A binder for this site on the growth inhibitor PemK has to cover a chemically mixed surface, where tryptophans and aliphatic side chains lie among charged residues and exposed backbone. Covering the greasy parts means also accommodating the polar groups beside them.

Target sequence: MPGFEVWDLLKVPFPYTNRPVRQHRPALVVRVVQSAGAPDLLWVLMVTSSSHRRWADDIDIDDFRAAGLPAPSMVRTAKIATIEAADAQRIGTLPAEHREAVMQVVAVLSSSLRDGCPPGQ

The starting point was a three-helix minibinder of 90 residues: SEEQKKEDKALIKSETLEQVAIQSNQYFRLFAAAKKAGNKEDLKKLKGFLKVHNEYLAKAAELFSNPKSTAADMIKEAKKYNAEAVAALD

The two are predicted to dock like this:
Amino acid sequence: MPGFEVWDLLKVPFPYTNRPVRQHRPALVVRVVQSAGAPDLLWVLMVTSSSHRRWADDIDIDDFRAAGLPAPSMVRTAKIATIEAADAQRIGTLPAEHREAVMQVVAVLSSSLRDGCPPGQ
Amino acid sequence: SEEQKKEDKALIKSETLEQVAIQSNQYFRLFAAAKKAGNKEDLKKLKGFLKVHNEYLAKAAELFSNPKSTAADMIKEAKKYNAEAVAALD
């Protein structure tokens, strides 16, 4: 099974619905959810053009071409979505220098936080 | 197997609850920032998002309490919510 990883940049159907669509938007993987009997899911943050008005907590992507993006972009952390992995296509990866900022804003859980350790230990 | 289906439902429920908590947290941070800045356009979009978010919470609660619901039912509602929520913030 092809795997996506946290920090992958994807193109995803937009609007993301149960109907076929022809438009895609960039999105950043912040969690991978795998199960044996259900479709694999991804938590993504939508990525948008830097030409749009900034919201609080938007995070610039400085080297957008190295990330696989066609234009100056920012991670819009307010736009969290769940998508099926089968509907996505990898286009790049988020540069390492931006990863801590994303984790801080959305409290992205690492695999170690999912090992059953309660919060506050 | 039936055990696998139960495990899949529990996983999707747990993931959904965690995502909802993160989204609620982000909403309140952005609402406070928009209110402090006096940004009426952003406040209007955030109120629209909150309506969609609350409608989804009610539907998810129905699915979580229904023993006949499946992980597929929960994923279908999450996809519908995602489309509506993203549109509300556009």
């Amino acid at each position: 099974m092809p795997g996506f990883e946290v920090w992958d940049l994807l193109k995803v159907p937009f609007p993301y619905t149960n109907r076929p669509v022809r438009q895609h938007r960039p999105a950043l993987v912040v969690r991978v959810v795998q199960s044996a009997g259900a479709p694999d899911l991804l938590w993504v943050l939508m990525v948008t053009s830097s030409s749009h008005r900034r919201w609080a907590d938007d995070i610039d992507i400085d080297d957008f071409r190295a990330a696989g993006l066609p234009a100056p972009s920012m991670v819009r952390t307010a736009k969290i979505a769940t998508i099926e992995a089968a509907d996505a296509q990898r286009i790049g990866t988020l540069p390492a220098e931006h990863r801590e900022a994303v984790m801080q804003v959305v409290a992205v859980l690492s695999s170690s936080l999912r090992d059953g350790c309660p919060p506050g230990q | 197997s039936e055990e696998q289906k139960k495990e899949d439902k529990a996983l999707i429920k747990s993931e959904t609850l965690e995502q909802v908590a993160i989204q609620s947290n982000q909403y309140f941070r952005l609402f406070a920032a928009a209110k402090k800045a006096g940004n009426k356009e952003d406040l209007k979009k955030l109120k629209g998002f909150l309506k969609v978010h609350n409608e989804y919470l009610a539907k998810a609660a129905e699915l979580f309490s229904n023993p006949k619901s499946t992980a597929a039912d929960m994923i279908k509602e999450a996809k519908k919510y995602n489309a509506e929520a993203v549109a509300a913030l556009d």

All structures and outcomes here came from computer models, and none was checked at the bench. A script chose the substitutions, and each design was compared with the parent sequence, meaning the best one up to that point. Substitutions always refer to the binder.

With E41->D and V86->L, the predicted grip on the target loosened greatly. Binder E41, in helix 2, had formed a salt bridge with target R53, while V86 in helix 3 had rested against target F14. The variant could not be placed reliably, so either the shorter acid or the bulkier leucine could have been responsible.

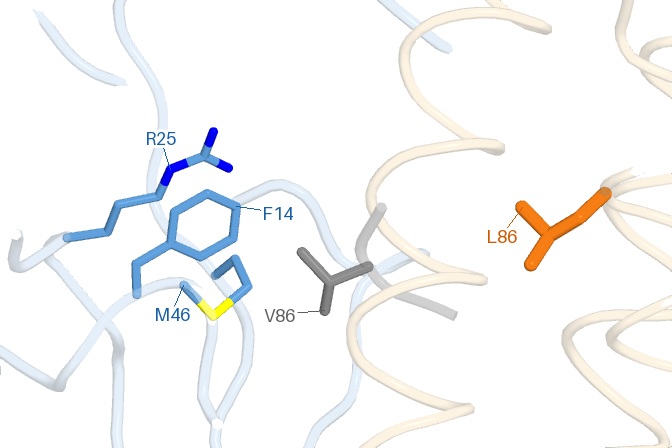
V86->L, with the variant laid onto the earlier pose near target F14, R25 and M46; old side chains are gray, new ones orange and target residues blue. Dashes in these pictures mark polar contacts in a single prediction; the discussion ignores those that don't recur across predictions.

For E41->G alone, the computed binding call was also much weaker, again without a dependable pose. Glycine removed the carboxylate that had paired with target R53, and it tends to destabilize helices. Both replacements at this position suggested that a full-length glutamate suited it.

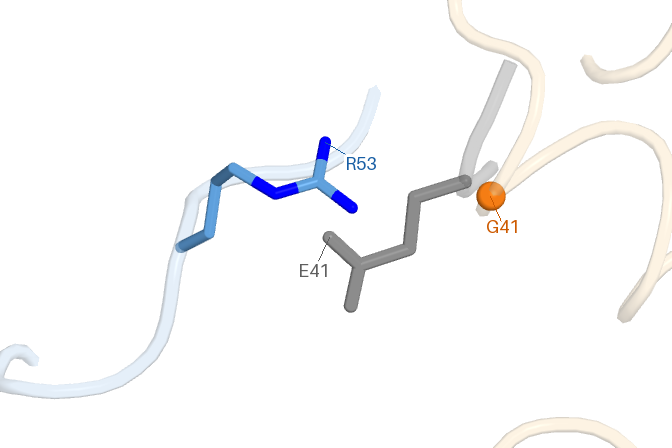
E41->G beside target R53.

N39->S with N82->D sharply weakened predicted affinity. Binder N39, in a loop, had only grazed target R53. N82 in helix 3 had lain against target A81 and T82 and hydrogen bonded to the T82 backbone. No trustworthy complex emerged to show which substitution did the damage.

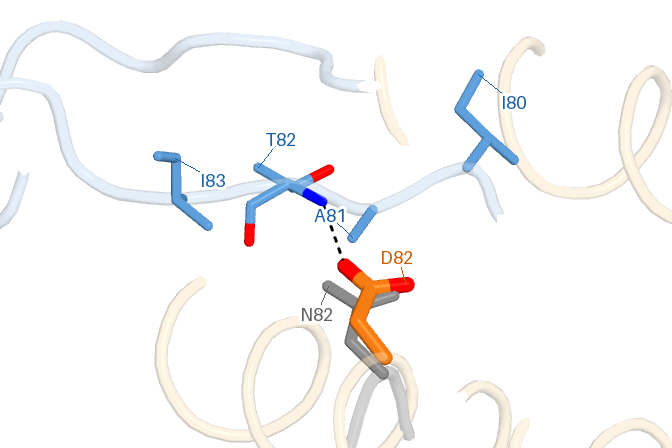
N82->D with target I80, A81, T82 and I83.

The modelled outlook for Q19->M with N82->D was positive, and this design became the parent sequence. In helix 1, methionine gave up the glutamine's hydrogen bond to target T82 but stayed against target W43 and I80, plausibly a better match for those nonpolar groups. Binder D82 kept the asparagine's contacts. Aspartate was thus acceptable in this company, casting suspicion on N39->S in the previous design, although neither substitution here was tested alone.

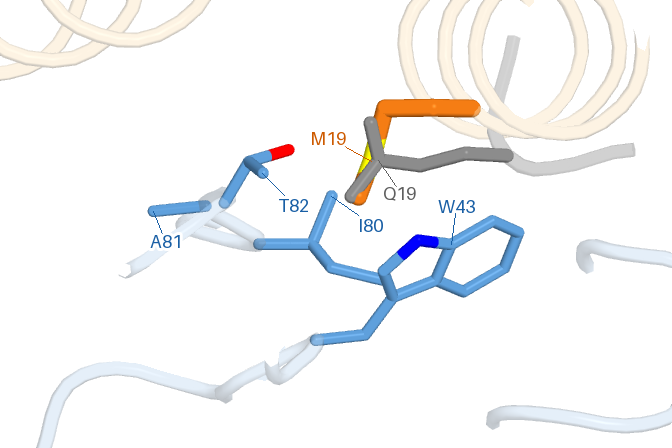
Q19->M with target W43, I80, A81 and T82.

Adding L30->I and D42->S was expected to make binding far weaker. Binder L30 in helix 1 had nestled against target W55 and A78, and D42 in helix 2 had paired with target R53. The pair changed a hydrophobic shape and removed a charge at once, and the model found no convincing arrangement to separate those effects.

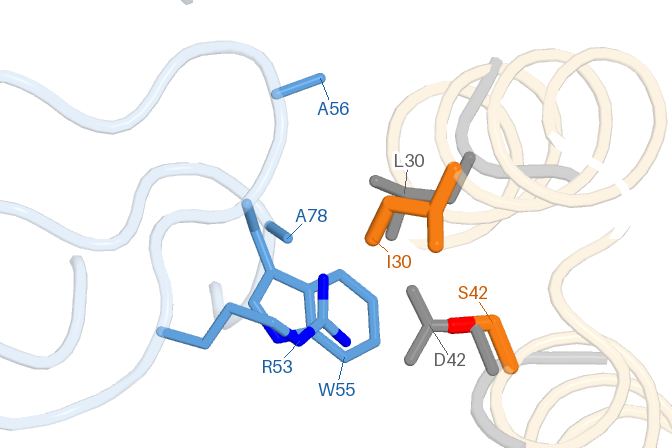
L30->I and D42->S, with the variant laid onto the earlier pose near target R53, W55, A56 and A78.

The L11->A, E84->I variant had a looser predicted grip. Binder L11 in helix 1 had covered target V33 and S35, which alanine no longer reached, and binder Q4 also came away from target A36. Binder E84 had merely brushed target T17, and isoleucine there found no lasting partner. The lost leucine contact seemed the likelier cause.

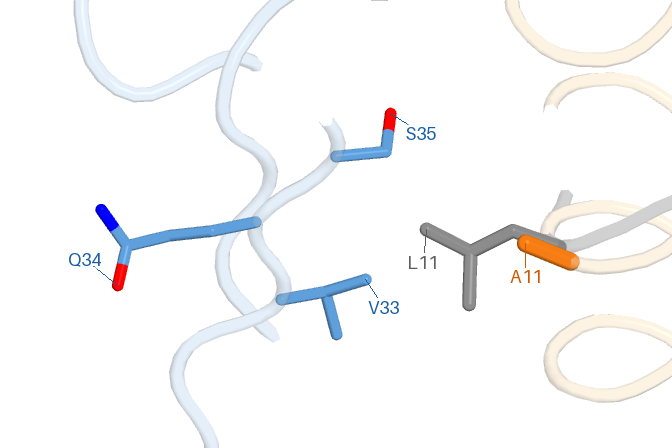
L11->A with target V33, Q34 and S35.

For Q26->I with S69->T, the computed call was a large improvement, and both were carried forward. Binder position 26, in helix 1, lay against target A78 and L109 before and after, but isoleucine offered them a hydrocarbon surface in place of an amide. Loop position 69 stayed clear of the target, and binder D8 gained a hydrogen bond to the target A36 backbone. Better hydrophobic matching at 26 was the natural reading, though the threonine may have contributed.

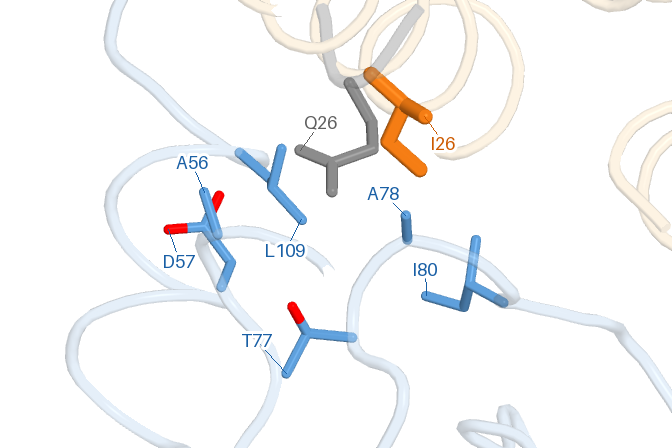
Q26->I among target A56, D57, T77, A78, I80 and L109.

E15->R with A83->I cut predicted affinity heavily. Binder E15 in helix 1 had bridged to target R31 while touching V33 and W43. Arginine put a positive charge beside R31 and lost the tryptophan contact. In helix 3, binder position 83 moved from target P15 to F14, and the whole pose shifted. Charge repulsion and the added bulk at 83 were both plausible causes.

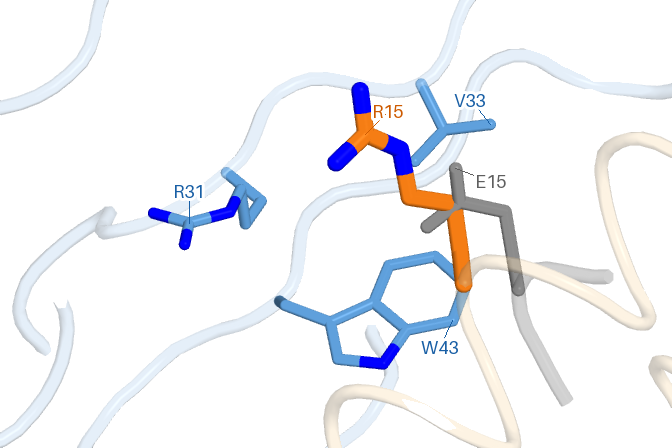
E15->R with target R31, V33 and W43.

The modelled outlook for Q23->L with R29->Y was strongly negative. In helix 1, Q23 had hydrogen bonded to the backbone of target I80, which a leucine side chain cannot do, and R29 had paired with target D57. The variant's placement was too uncertain to tell whether lost polar contacts or the new side chains' shapes mattered more.

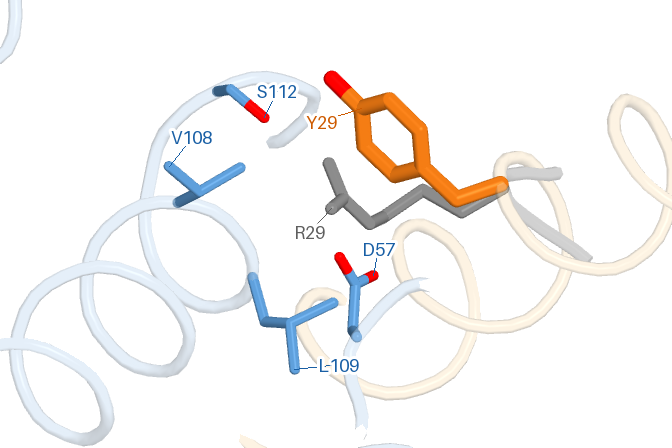
R29->Y, with the variant laid onto the earlier pose near target D57, V108, L109 and S112.

Adding D42->S by itself was expected to weaken binding greatly. The salt bridge to target R53 disappeared, serine made no lasting contact, and the binder adopted a different pose. Negative charge in this part of helix 2 may have helped orient the binder. This substitution could also have accounted for the earlier result with L30->I, leaving that isoleucine's effect unknown.

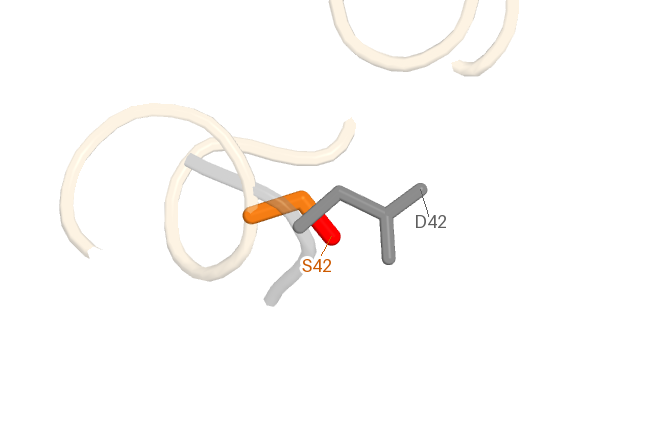
D42->S, with the old binder laid onto the new pose and no target residue close enough to draw.

With N25->A and K79->A, the predicted grip neither tightened nor loosened appreciably. Binder N25 in helix 1 lost its contact and backbone hydrogen bond with target L109. Binder K79 in helix 3 gave up salt bridges to target E84 and D87, and the alanine touched target I83 instead. Binder E18 picked up a hydrogen bond to target S110 as a few other contacts faded. Neither original side chain appeared essential.

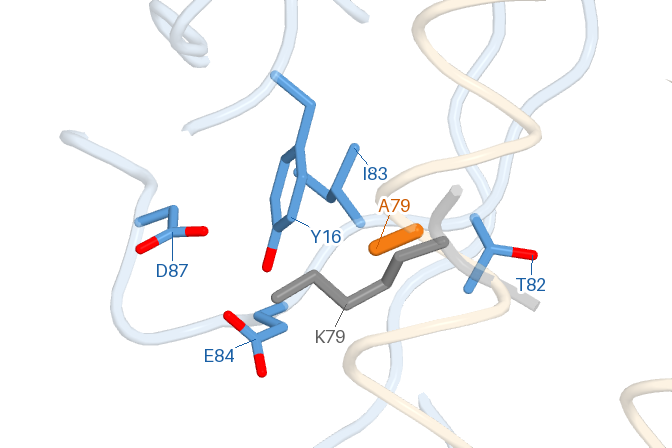
K79->A with target Y16, T82, I83, E84 and D87.

The computed call for E18->Y with I75->F was much weaker binding. In helix 1, tyrosine traded the salt bridge to target R31 for contact with R31, W43, S110 and L113. In helix 3, phenylalanine kept target P39 and L41 and reached A38 in place of E84. Meanwhile, binder D8 lost backbone hydrogen bonds to target A36 and A38. The larger rings may have disturbed the neighboring fit despite the new surface they touched.

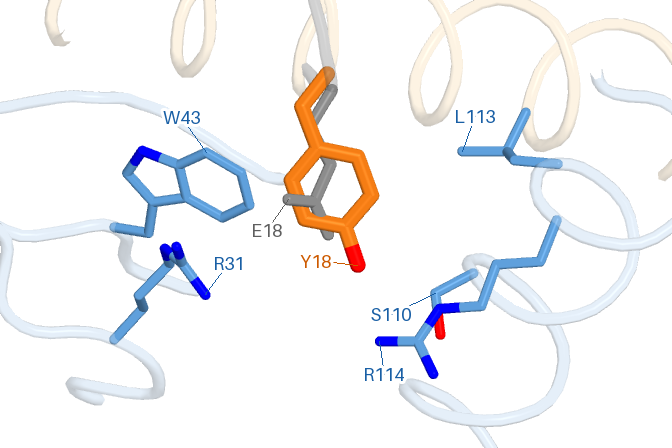
E18->Y with target R31, W43, S110, L113 and R114.

K79->I improved predicted affinity and joined the parent sequence. The binder again surrendered its salt bridges to target E84 and D87, but isoleucine lay against target T82 and E84. Exposed salt bridges often gain little over contact with water. Since the alanine-containing design had only broken even, the benefit probably came from a nonpolar side chain large enough to cover this spot.

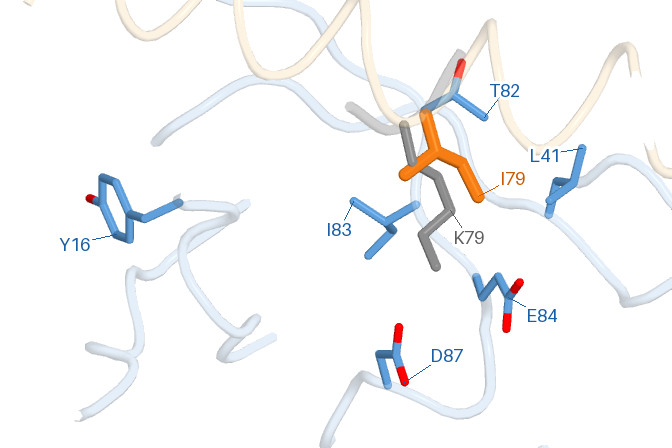
K79->I with target Y16, L41, T82, I83, E84 and D87.

The modelled outlook for E15->M with S24->N was neutral, so the parent sequence stayed. Methionine lost the salt bridge to target R31 but kept V33 and W43 and added L41, while binder position 24 stayed off the interface. Added hydrophobic contact may have offset the lost charge. The earlier trouble with the arginine variant was therefore unlikely to reflect the missing bridge alone.

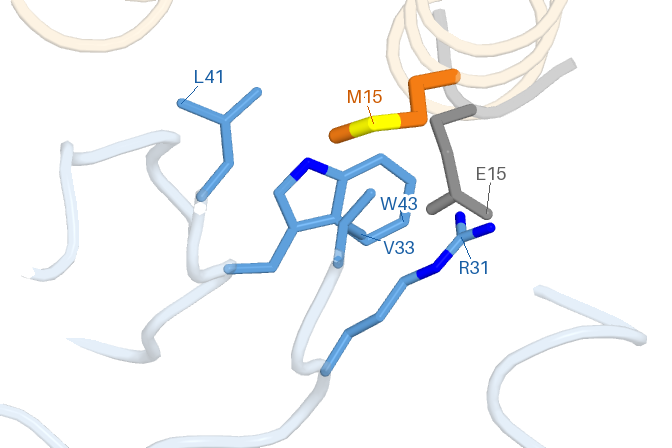
E15->M with target R31, V33, L41 and W43.

Adding E18->K and D42->E was expected to make little difference to binding. Lysine kept contact with target W43 but brought a like charge near R31. Glutamate at binder position 42 no longer held target R53 steadily, and the contacts did not explain why these losses were tolerated. Set beside D42->S, the result hinted that negative charge at 42 mattered more than one particular salt bridge.

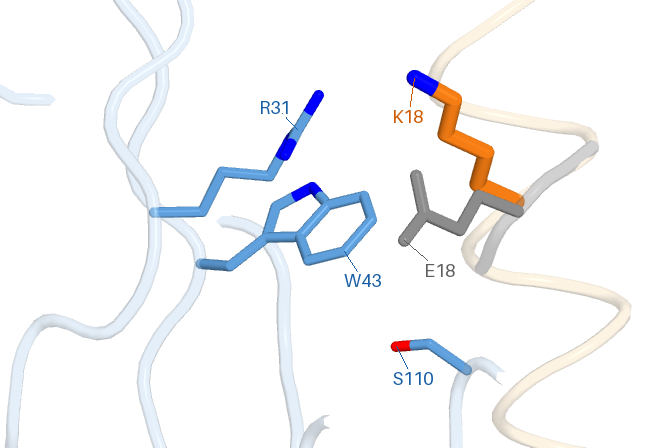
E18->K with target R31, W43 and S110.

The R29->M, L50->G variant had about the same predicted grip as the parent sequence. Methionine exchanged the salt bridge to target D57 for contact with target L109, and binder position 50 in helix 2 had no steady partner either way. The bridge thus seemed replaceable, pointing to the tyrosine ring or Q23->L as the problem in that earlier pair.

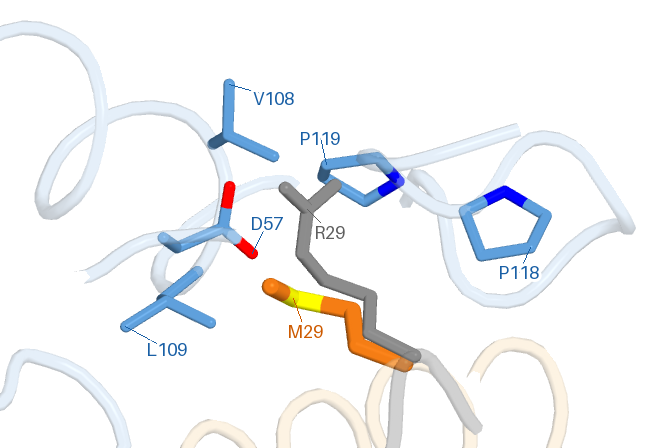
R29->M with target D57, V108, L109, P118 and P119.

For E15->V with L50->K, the computed binding call was essentially unchanged. Valine still touched target V33 and W43 without pairing with R31, and the lysine stayed away from the target. As with methionine, covering that hydrophobic patch appeared to be enough at binder position 15.

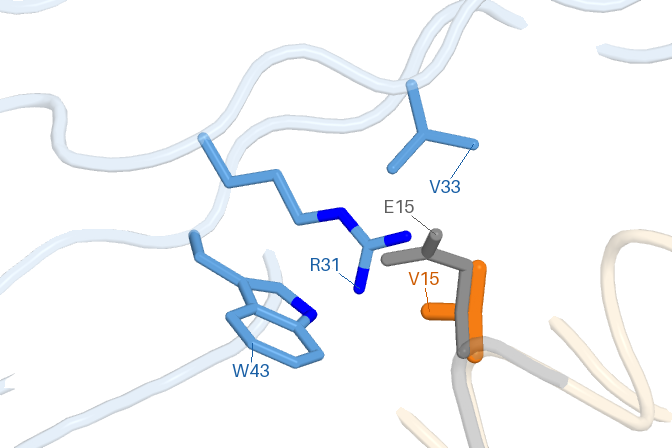
E15->V with target R31, V33 and W43.

D82->K with D90->M severely weakened predicted affinity, leaving no credible pose. Binder D82 had touched target A81 and hydrogen bonded to target T82, including its backbone. The terminal binder D90 had paired with target R25 and K79. A long cation and a neutral thioether were poor stand-ins for those carboxylates, although their individual costs remained unknown.

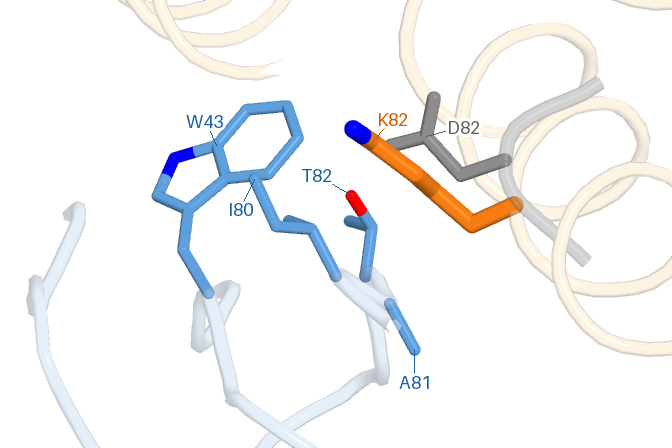
D82->K with target W43, I80, A81 and T82.

The modelled outlook for E18->Q was neutral, and it was not kept. Glutamine replaced the salt bridge to target R31 with a hydrogen bond and stayed against target W43, though the bond to target S110 was gone. Together with the lysine result, this suggested that binder position 18 accepted a flexible polar side chain without needing a negative charge.

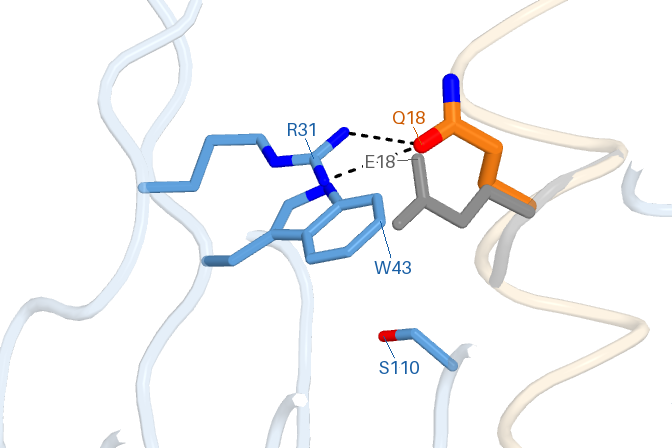
E18->Q with target R31, W43 and S110.

The best design overall carried Q19->M, Q26->I, S69->T, K79->I and N82->D. It was predicted to bind far better than the start, with a confidently modelled interface.

Final sequence: SEEQKKEDKALIKSETLEMVAIQSNIYFRLFAAAKKAGNKEDLKKLKGFLKVHNEYLAKAAELFSNPKTTAADMIKEAIKYDAEAVAALD

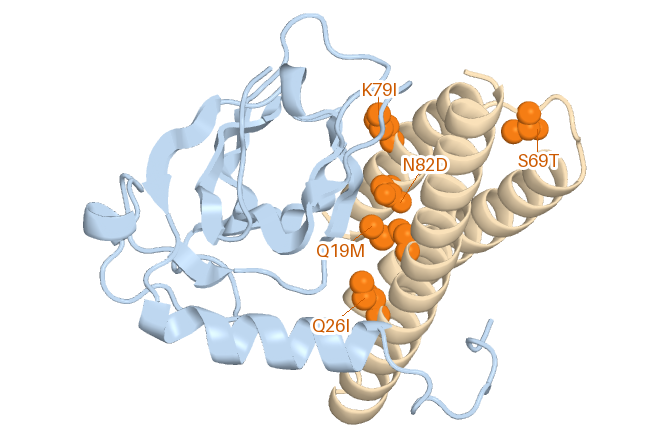
The whole final complex, with the target pale blue, the binder pale orange and side chains that differ from the start as orange spheres.

The predictions favored a hydrophobic face on helix 1, with binder M19 and I22 against target W43 and I80, I26 against target A78 and L109, L11 over target V33 and L30 against target W55. On helix 3 they favored isoleucine at binder position 79, beside target T82 and E84. That was the only gain traced to a single substitution, and binder I22 was never varied.

Around this core, the models favored acids at binder positions 41 and 42 near target R53, a short hydrogen-bonding residue at 82 facing target T82, and, less certainly, an acid at 90 for target R25 and K79. Binder D8 supplied backbone hydrogen bonds to the target loop around A36. There was more freedom at binder position 15 (glutamate, methionine or valine), 18 (glutamate, glutamine or lysine) and 29 (arginine or methionine).

The clearest things to avoid were glycine at binder position 41 and serine at 42. Shrinking 11, placing arginine at 15 or lysine at 82, removing the amide at 23 or 39, and adding aromatic bulk at 18, 29 or 75 also accompanied weaker predicted binding, but each was seen only alongside another substitution.